Antibody substitutions against a cupin domain-containing protein

How does an antibody grip a surface where greasy and polar groups lie side by side? This site on a cupin domain-containing protein from Eubacteriales spreads aromatic, aliphatic and acidic side chains across strands and loops. A binder has to cover the nonpolar parts without stripping water from polar groups that it cannot pair with. Every structure and outcome here is a computed prediction, and none has been tested in the laboratory.

The target: MQLTFMSIPVGYDIGAENHPSQDQYFCVVDGDGVIYMGDSPYELFYSQPVDNGCAVLIPANIWHNLINTGNRPLKIYCIYSPIVHLPETVHWTKRDSDLEK

The starting antibody Fv: VH: EVQLVESGGGLVQPGGSLRLSCAASGFSLETAAAHWVRQAPGKGLEWVAYIFPVVSKTDYADSVKGRFTISADTSKNTAYLQMNSLRAEDTAVYYCSRDLFVSAGQFFLLYWGQGTLVTVSS VL: DIQMTQSPSSLSASVGDRVTITCRASQAVEDYVAWYQQKPGKAPKLLIYAADNLLSGVPSRFSGSGSGTDFTLTISSLQPEDFATYYCQSGDFELTFGQGTKVEIK

This is the structural model for those sequences.
């Protein structure tokens, strides 16, 4: 599990990316943005506004981008985790991939 | 499928005005950046302007600042380029384009319309 | 403003030739460079983005390289459909196109 903090300047985005073997969770600490998601780096057809307290789960292997749409830095924290559980206990992936509204 | 269809080109005298339209389908103009790029006959490509409605951001090439205004009507999914004080050097095919990624500042133009010809001549 | 200077302005080549087109930025642009192909009467077609990323559906004979100020488009074995004009473009906040390189059949 990896924790990172990001501050995205006004009018900037993080760039389209995909994490093939990691789920990503982020939470907006301060600011306003739009999260884009899709199955292709060329077509991010899903979009949703996000602001303070919004949490977004991005399943492994989903293309996404986050754009600062506000008038101040968009501050988030991100948690990245592997999607694989150890086999010594029965684990069922409880990954929530329904980030839609 | 993504489509961009330009319209509004034509013949206009120097000092005149034209309004170009770019009707978008297959994506929401609200949450994407739209660009105008022009090409004078026999010449290379020149970026003109962009609009990114969700971030309320526009920008213009120096050659058109103060004369051209880009706007969007997101309810009609259409971008516009209002061209005023037209000059002979504005004669070009005008393309509407959308970037490869939804990006606020780094543009790689994947989707292009067919272009509309603007001729500025007396 | 960033200026993009392409070289050569034109070239003649035969089918099967290796073709190299270069683009120099007036200041460092990291890897924010794209390459386009344009045929007469048609809109430009994106080939490569972010210096070396080949767009899906573009033939593998096309490749890009470079970083900073010097960028290259290479066609490893020229095909008849590759005779066109090629443009580089900085993808930074204000887009700037190179002046173009016309690739003609010898």
């Amino acid at each position: 599990m990896q924790l990172t903090f990001m501050s995205i300047p006004v009018g900037y985005d993080i760039g389209a990316e995909n994490h093939p073997s990691q789920d990503q969770y982020f939470c907006v600490v301060d600011g306003d943005g739009v999260i884009y998601m899709g199955d292709s780096p060329y077509e991010l057809f899903y979009s949703q506004p996000v602001d303070n307290g919004c949490a977004v789960l991005i399943p492994a292997n989903i293309w996404h981008n986050l754009i600062n749409t506000g008038n101040r830095p968009l501050k988030i924290y991100c948690i990245y985790s592997p999607i694989v559980h150890l086999p010594e206990t029965v684990h069922w992936t409880k990954r929530d991939s329904d980030l839609e509204k | 499928e993504v489509q961009l269809v330009e319209s509004g080109g034509g013949l206009v005298q120097p000092g005149g005005s034209l309004r170009l339209s770019c009707a978008a389908s297959g994506f929401s103009l609200e949450t994407a950046a739209a660009h105008w790029v022009r090409q004078a006959p026999g010449k290379g490509l020149e970026w003109v302007a962009y609009i990114f409605p969700v971030v309320s951001k526009t920008d213009y090439a120096d050659s058109v600042k103060g004369r051209f205004t880009i706007s969007a009507d997101t309810s009609k999914n259409t971008a516009y380029l209002q061209m005023n004080s037209l000059r002979a050097e504005d004669t070009a095919v005008y393309y509407c384009s959308r970037d490869l990624f939804v990006s606020a500042g780094q543009f790689f133009l994947l989707y292009w319309g067919q272009g509309t010809l603007v001729t500025v001549s007396s | 403003d960033i200026q993009m200077t392409q070289s050569p302005s034109s070239l003649s080549a035969s089918v099967g030739d290796r073709v190299t087109i270069t683009c120099r930025a007036s200041q460092a642009v990291e890897d924010y460079v794209a390459w386009y192909q344009q045929k007469p009467g048609k809109a430009p077609k994106l080939l490569i983005y972010a210096a070396d990323n080949l767009l899906s559906g573009v033939p593998s004979r096309f490749s890009g390289s470079g970083s900073g100020t010097d960028f290259t488009l290479t066609i490893s074995s020229l095909q008849p459909e590759d005779f066109a004009t090629y443009y580089c473009q900085s993808g930074d906040f204000e887009l700037t196109f190179g002046q173009g390189t016309k690739v003609e059949i010898k």

Numbering runs sequentially along each chain, not by an antibody scheme. Each trial alters the baseline, the best design so far, and is judged against it. The starting design has no reliably predicted placement on the target.

What happens when heavy-chain F52I and S103Y are made together? The pair is expected to hurt. It removes a ring from CDR-H2 and adds one to CDR-H3, but neither design is placed with confidence, so contacts cannot explain the result.

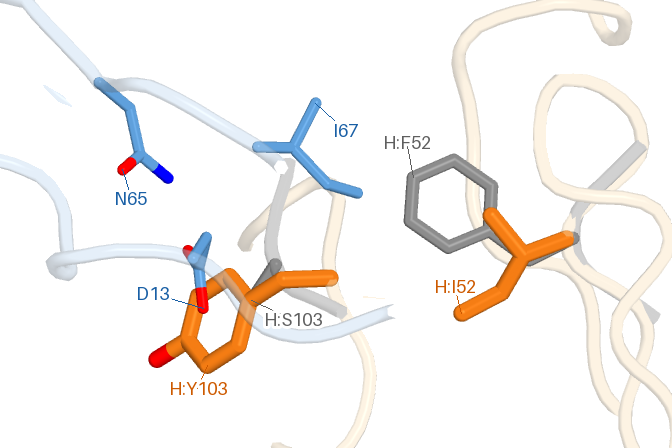
Heavy-chain S103Y and F52I near target Asp13, Asn65 and Ile67, with the old binder laid onto the new pose, old side chains in gray, new ones in orange and target residues in blue. These views use one predicted model apiece and draw its polar contacts as dashes; the discussion ignores those that don't recur across predictions.

How do heavy-chain T31D, G105D and Y111W fare with light-chain L54M? They too are expected to hurt. The aspartates add negative charge to CDR-H1 and CDR-H3, and one replaces a flexible glycine, but without a dependable pose the cause stays unknown.

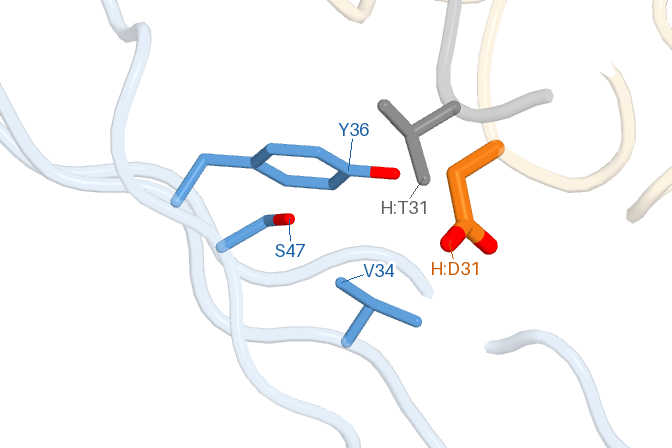
Heavy-chain T31D beside target Val34, Tyr36 and Ser47.

What comes of heavy-chain S103N and G105L plus light-chain L55I and F93S? Little change is expected, and the start remains the baseline. A pose does emerge: in CDR-H3, Asn103 rests against target Asp13 and Leu105 against target Tyr12. Light-chain Ile55 meets target Tyr42, while light-chain Ser93 finds no lasting partner.

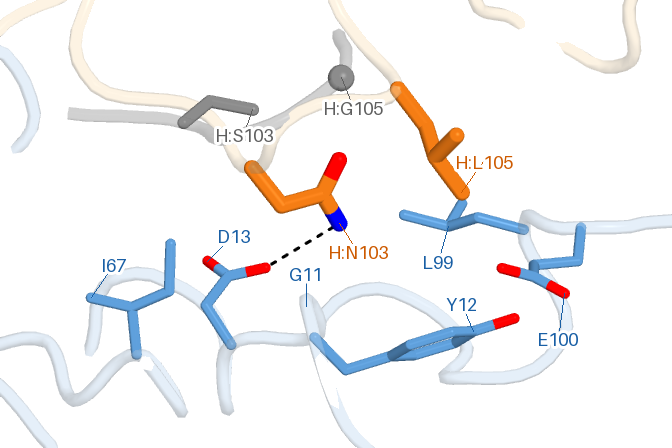
Heavy-chain S103N and G105L near target Tyr12, Asp13 and Ile67, with the old binder laid onto the new pose.

What do heavy-chain T31Y, S103Q and A104V do alongside light-chain F93W? This set is expected to help and becomes the baseline. In CDR-H1, Tyr31 lies across target strand residues Val34, Tyr36 and Ser47, its backbone hydrogen-bonding to Tyr36. A broad ring with a polar tip plausibly suits that mixed patch. Heavy-chain Val104 touches target Asp13 and Ile67 and makes a backbone hydrogen bond to Asp13. Heavy-chain Gln103 only grazes the target, and light-chain Trp93 makes no consistent contact. No substitution can be credited alone.

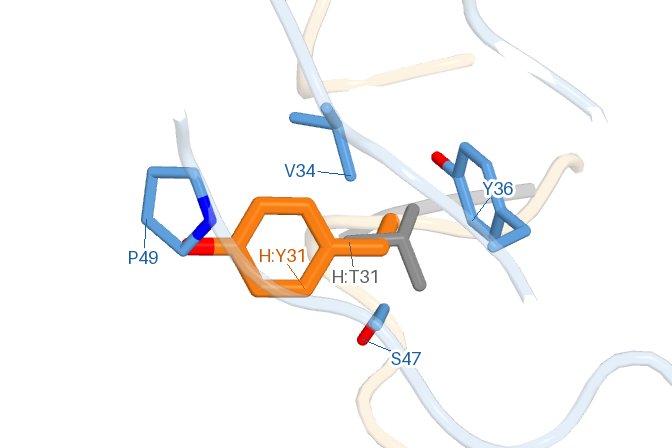
Heavy-chain T31Y with target Val34, Tyr36, Ser47 and Pro49.

What follows from heavy-chain Y31D, V54A and V55P with light-chain L55F? They are expected to hurt badly, and the pose becomes uncertain. In the baseline, heavy-chain Tyr31 covers the strand patch, both CDR-H2 valines touch target Thr69, and light-chain Leu55 meets target Tyr42. Trading a ring for a small acid may cost packing, and proline may distort CDR-H2.

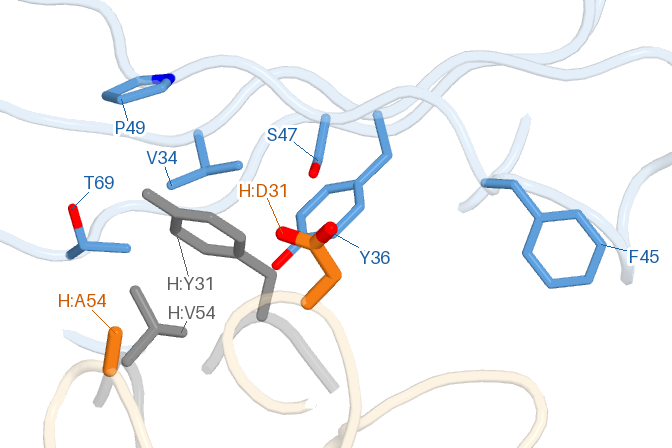
Heavy-chain Y31D and V54A near target Val34, Tyr36 and Thr69, with the variant laid onto the earlier pose.

How does the design respond to heavy-chain V54Y and L100F? The pair is expected to hurt a great deal. In the baseline, heavy-chain Val54 sits against target Thr69 and heavy-chain Leu100 against target Tyr42, whereas the variant has no trustworthy placement. One or both rings may be too bulky for the space.

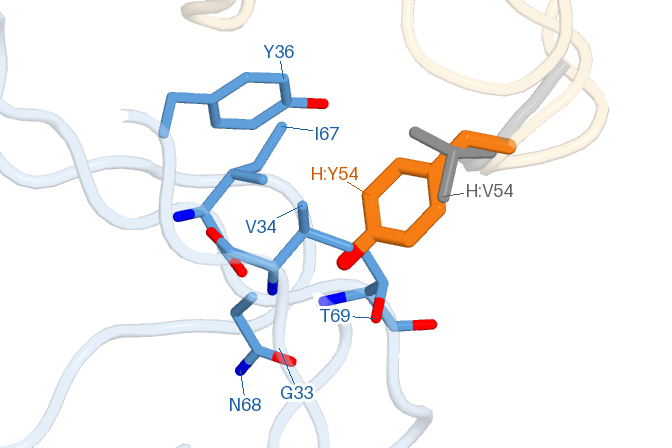
Heavy-chain V54Y near target Val34, Ile67 and Thr69, with the variant laid onto the earlier pose.

What about heavy-chain Y31L, V102E and Y111K with light-chain S56Y? These are expected to hurt severely, leaving no reliable pose. Besides removing the CDR-H1 ring, they put a charge at heavy-chain 102, whose backbone bonds to target Ala16 and Asn65 in the baseline. Burying an acid there could be costly. They also replace light-chain Ser56, whose backbone bonds to target Tyr42, and heavy-chain Tyr111, which skims target Glu43 and Phe45.

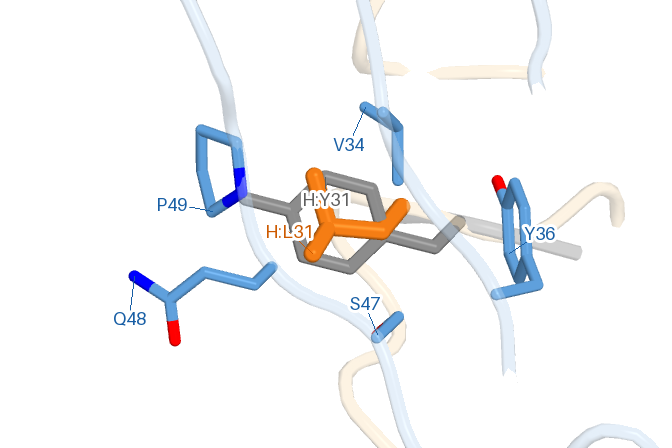
Heavy-chain Y31L beside target Val34, Tyr36, Ser47 and Pro49.

What does heavy-chain F101L do alone? It is expected to make little difference and is not kept. Leucine in this CDR-H3 position touches target Tyr36 and Ile67 just as phenylalanine does, suggesting that a nonpolar side chain serves here without being aromatic.

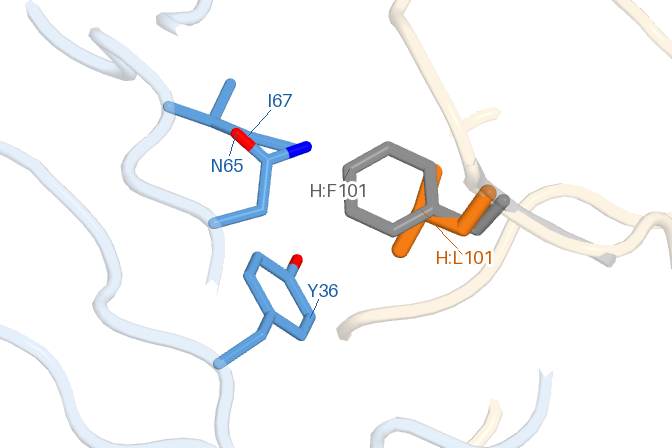
Heavy-chain F101L with target Tyr36, Asn65 and Ile67.

And if heavy-chain F101L comes with V55I, Q103S and V104L on the same chain? Together they are expected to help, and all four enter the baseline. Heavy-chain Leu104 keeps valine's contacts with target Asp13 and Ile67 and also reaches Tyr12. Heavy-chain Leu101 stays on target Tyr36 and gains a backbone hydrogen bond to Asn65. Both it and heavy-chain Ile55 leave target Ile67, while heavy-chain Ser103 remains marginal. The longer reach at position 104 is a plausible contributor, though it is not tested separately.

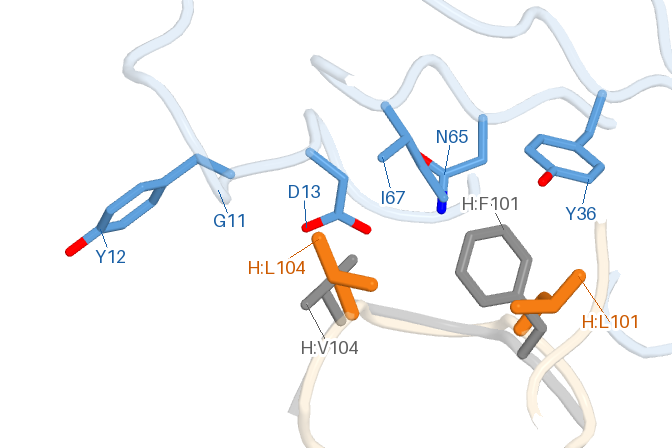
Heavy-chain V104L and F101L among target Tyr12, Asp13, Tyr36, Asn65 and Ile67.

Where do heavy-chain V102D and L110W lead? They are expected to hurt greatly, and the placement is no longer dependable. In the baseline, heavy-chain Val102 pairs backbone to backbone with target Ala16, an approach perhaps too close for a carboxylate to stay hydrated. Heavy-chain Leu110 only brushes target Tyr42, but tryptophan could crowd that spot.

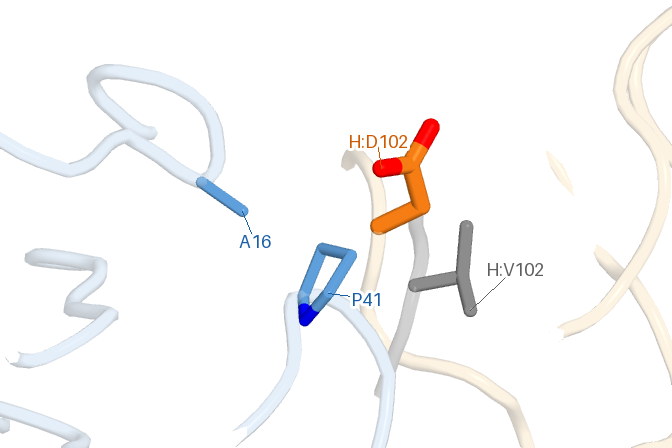
Heavy-chain V102D beside target Ala16 and Pro41.

What if heavy-chain L110G removes that side chain? The expected effect is neutral, so leucine stays. Its faint contact with target Tyr42 disappears, while heavy-chain Val102 settles against target Ala16 and Pro41. Heavy-chain Tyr111 trades a hydrogen bond to target Glu43 for one to the Tyr42 backbone. These shifts may offset each other.

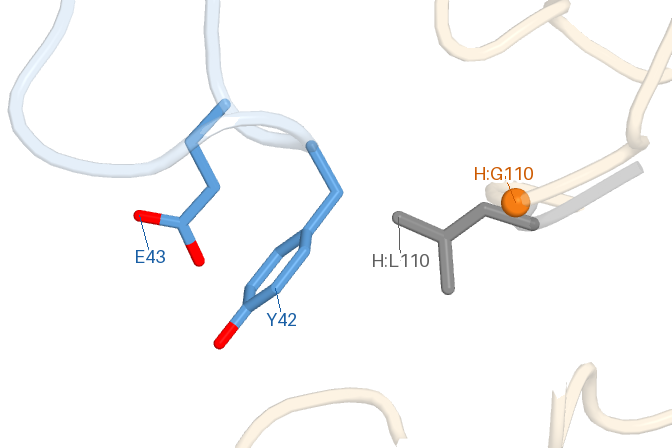
Heavy-chain L110G with target Tyr42 and Glu43.

How does light-chain S56E fare? It is expected neither to help nor to hurt, and serine is retained. Both versions of this CDR-L2 residue bond to target Tyr42 through their backbone, which probably explains why the side chain can change.

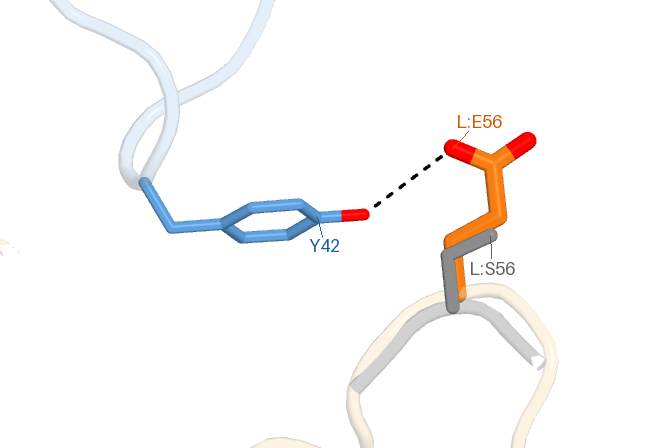
Light-chain S56E next to target Tyr42.

What results from heavy-chain L100A with light-chain L55I? This pair is expected to help and is carried forward. Heavy-chain Ala100 still touches target Tyr42, and light-chain Ile55 sits against that ring where leucine only grazed it. Heavy-chain Leu101 loses its backbone bond to target Asn65. The smaller alanine may let the target tyrosine nestle between the two chains, but the substitutions cannot be weighed separately.

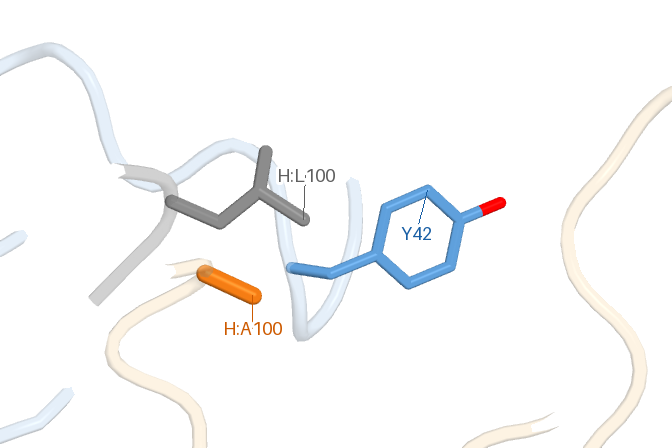
Heavy-chain L100A beside target Tyr42.

What is the effect of heavy-chain G26F? No appreciable change is expected, and glycine stays. Neither residue at this CDR-H1 position holds a contact with the target, so the added ring apparently has nothing to cover.

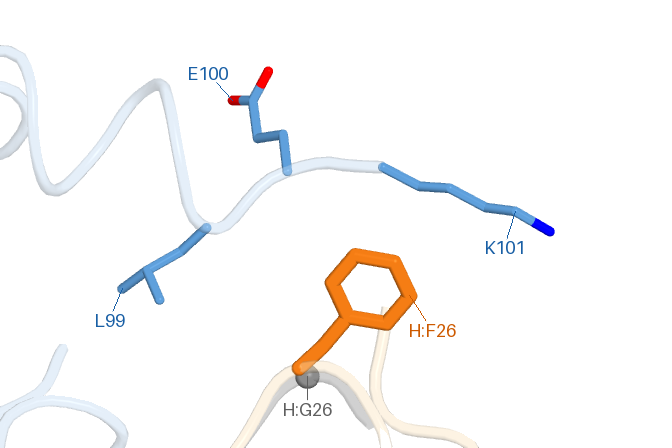
Heavy-chain G26F with target Leu99, Glu100 and Lys101, the old binder laid onto the new pose.

How do heavy-chain Y31Q, V102S and S103K work with light-chain Y49I? They are expected to hurt substantially, although a pose persists. Heavy-chain Gln31 keeps the backbone bond to target Tyr36 and adds a hydrogen bond to Ser47, but loses Val34 and Pro49. Heavy-chain Ser102 still pairs with target Ala16 but gives up Tyr42. Heavy-chain Lys103 stays peripheral, and light-chain Ile49, in the framework, still meets target Tyr42. Lost nonpolar packing seems to outweigh the gains, which include a restored bond from heavy-chain Leu101 to target Asn65.

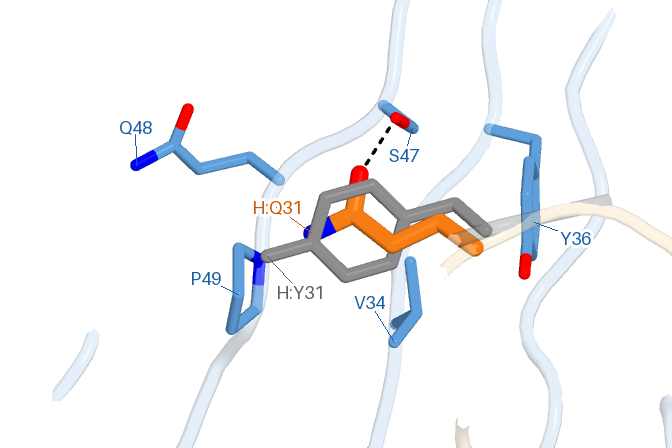
Heavy-chain Y31Q with target Val34, Tyr36, Ser47 and Pro49.

What does heavy-chain A32K bring? It is expected to help, and it joins the baseline. Alanine at this CDR-H1 position has no stable contact, whereas lysine lies against target Tyr36 and hydrogen-bonds to the Leu44 backbone. A long hydrocarbon stem ending in an amine seems well suited to doing both. The benefit belongs to this substitution alone, and comes even though heavy-chain Val2, Arg98 and Tyr111 lose touch with target Phe45.

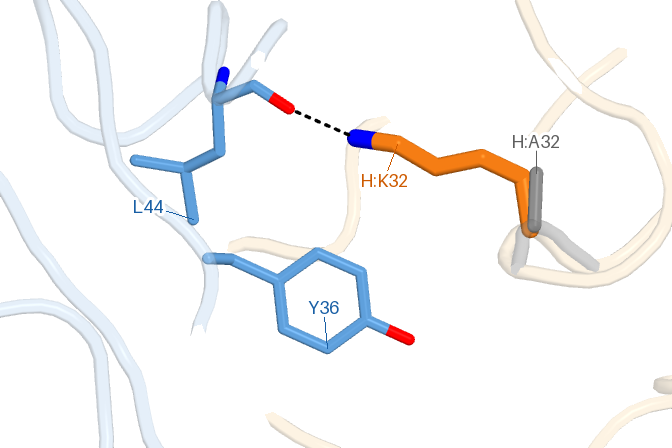
Heavy-chain A32K beside target Tyr36 and Leu44.

What happens with heavy-chain Y31L, V54I and A100V plus light-chain I55V? The combination is expected to hurt sharply. Heavy-chain Leu31 retains target Val34 and Tyr36 but no longer covers Ser47 and Pro49. The other positions keep their partners, target Thr69 for heavy-chain Ile54 and target Tyr42 for both new valines. Reduced coverage of the strand patch may be responsible, though a poorer fit around Tyr42 could contribute.

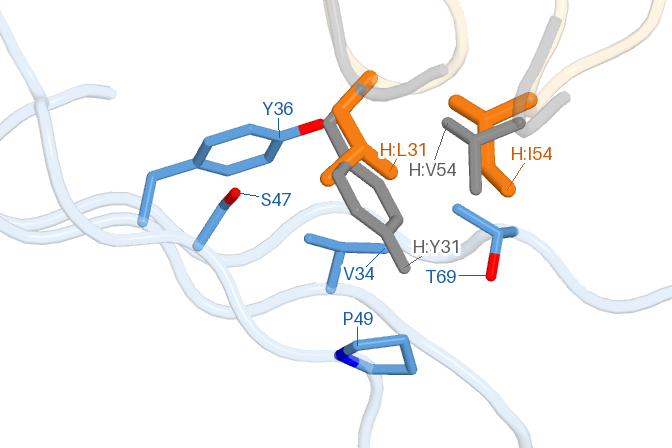
Heavy-chain Y31L and V54I with target Val34, Tyr36, Ser47, Pro49 and Thr69.

How does heavy-chain A100Y fare by itself? It is expected to hurt badly, so alanine stays. The new ring reaches target Pro41 as well as Tyr42, and heavy-chain Phe52 gains contact with target Ile67. However, heavy-chain Lys32 stops packing against target Tyr36, and heavy-chain Val102 comes away from target Tyr42. The extra bulk probably pushes other parts of the interface out of place.

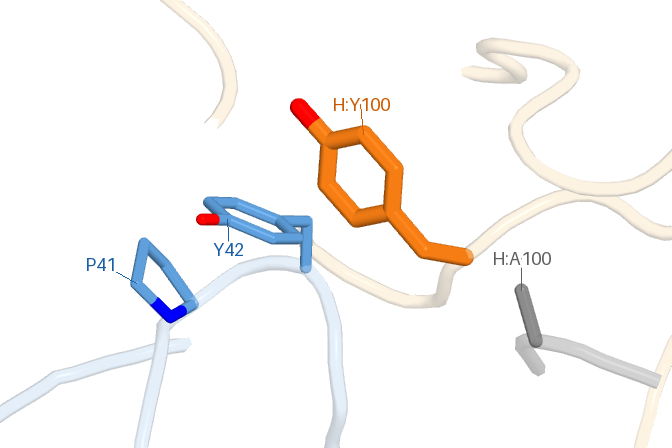
Heavy-chain A100Y with target Pro41 and Tyr42.

The best design overall is the baseline formed by adding heavy-chain A32K: VH: EVQLVESGGGLVQPGGSLRLSCAASGFSLEYKAAHWVRQAPGKGLEWVAYIFPVISKTDYADSVKGRFTISADTSKNTAYLQMNSLRAEDTAVYYCSRDALVSLGQFFLLYWGQGTLVTVSS VL: DIQMTQSPSSLSASVGDRVTITCRASQAVEDYVAWYQQKPGKAPKLLIYAADNLISGVPSRFSGSGSGTDFTLTISSLQPEDFATYYCQSGDWELTFGQGTKVEIK

It carries heavy-chain T31Y, A32K, V55I, L100A, F101L and A104L, and light-chain L55I and F93W. It is predicted to be far better than the start, with moderate confidence in the modelled interface.

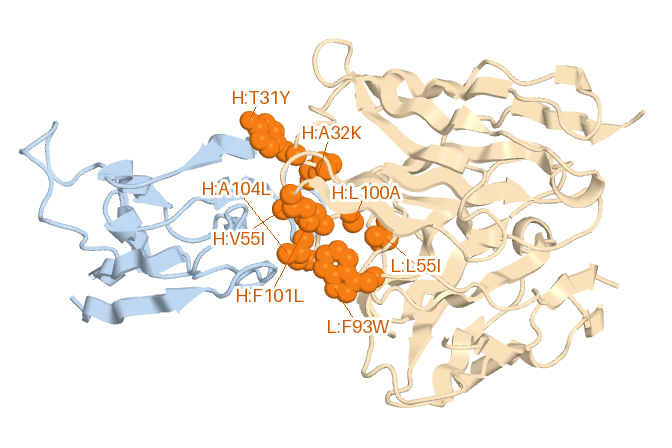
The whole final complex, with the target in pale blue, the binder in pale orange and side chains that differ from the start as orange spheres.

What, then, does this target want from a binder? On the strand patch around target Tyr36, the predictions favor tyrosine at heavy-chain 31, lysine at heavy-chain 32 to pack and reach the target backbone, and a nonpolar residue such as leucine at heavy-chain 101. Around target Tyr42, they favor a cradle built from both chains: a small alanine at heavy-chain 100, valine at heavy-chain 102, and light-chain Tyr49 and Ile55. Heavy-chain Leu104 spans target Tyr12, Asp13 and Ile67, while modest aliphatic residues at heavy-chain 54 and 55 cover target Thr69. Hydrogen bonds from the binder's backbone to target Asp13, Ala16, Tyr36 and Tyr42 accompany this packing.

The predictions argue most directly against a large ring at heavy-chain 100. They also disfavor replacing heavy-chain Tyr31 with a smaller residue, or heavy-chain Val102 with an acidic or polar one, although that evidence comes only from substitutions made in groups.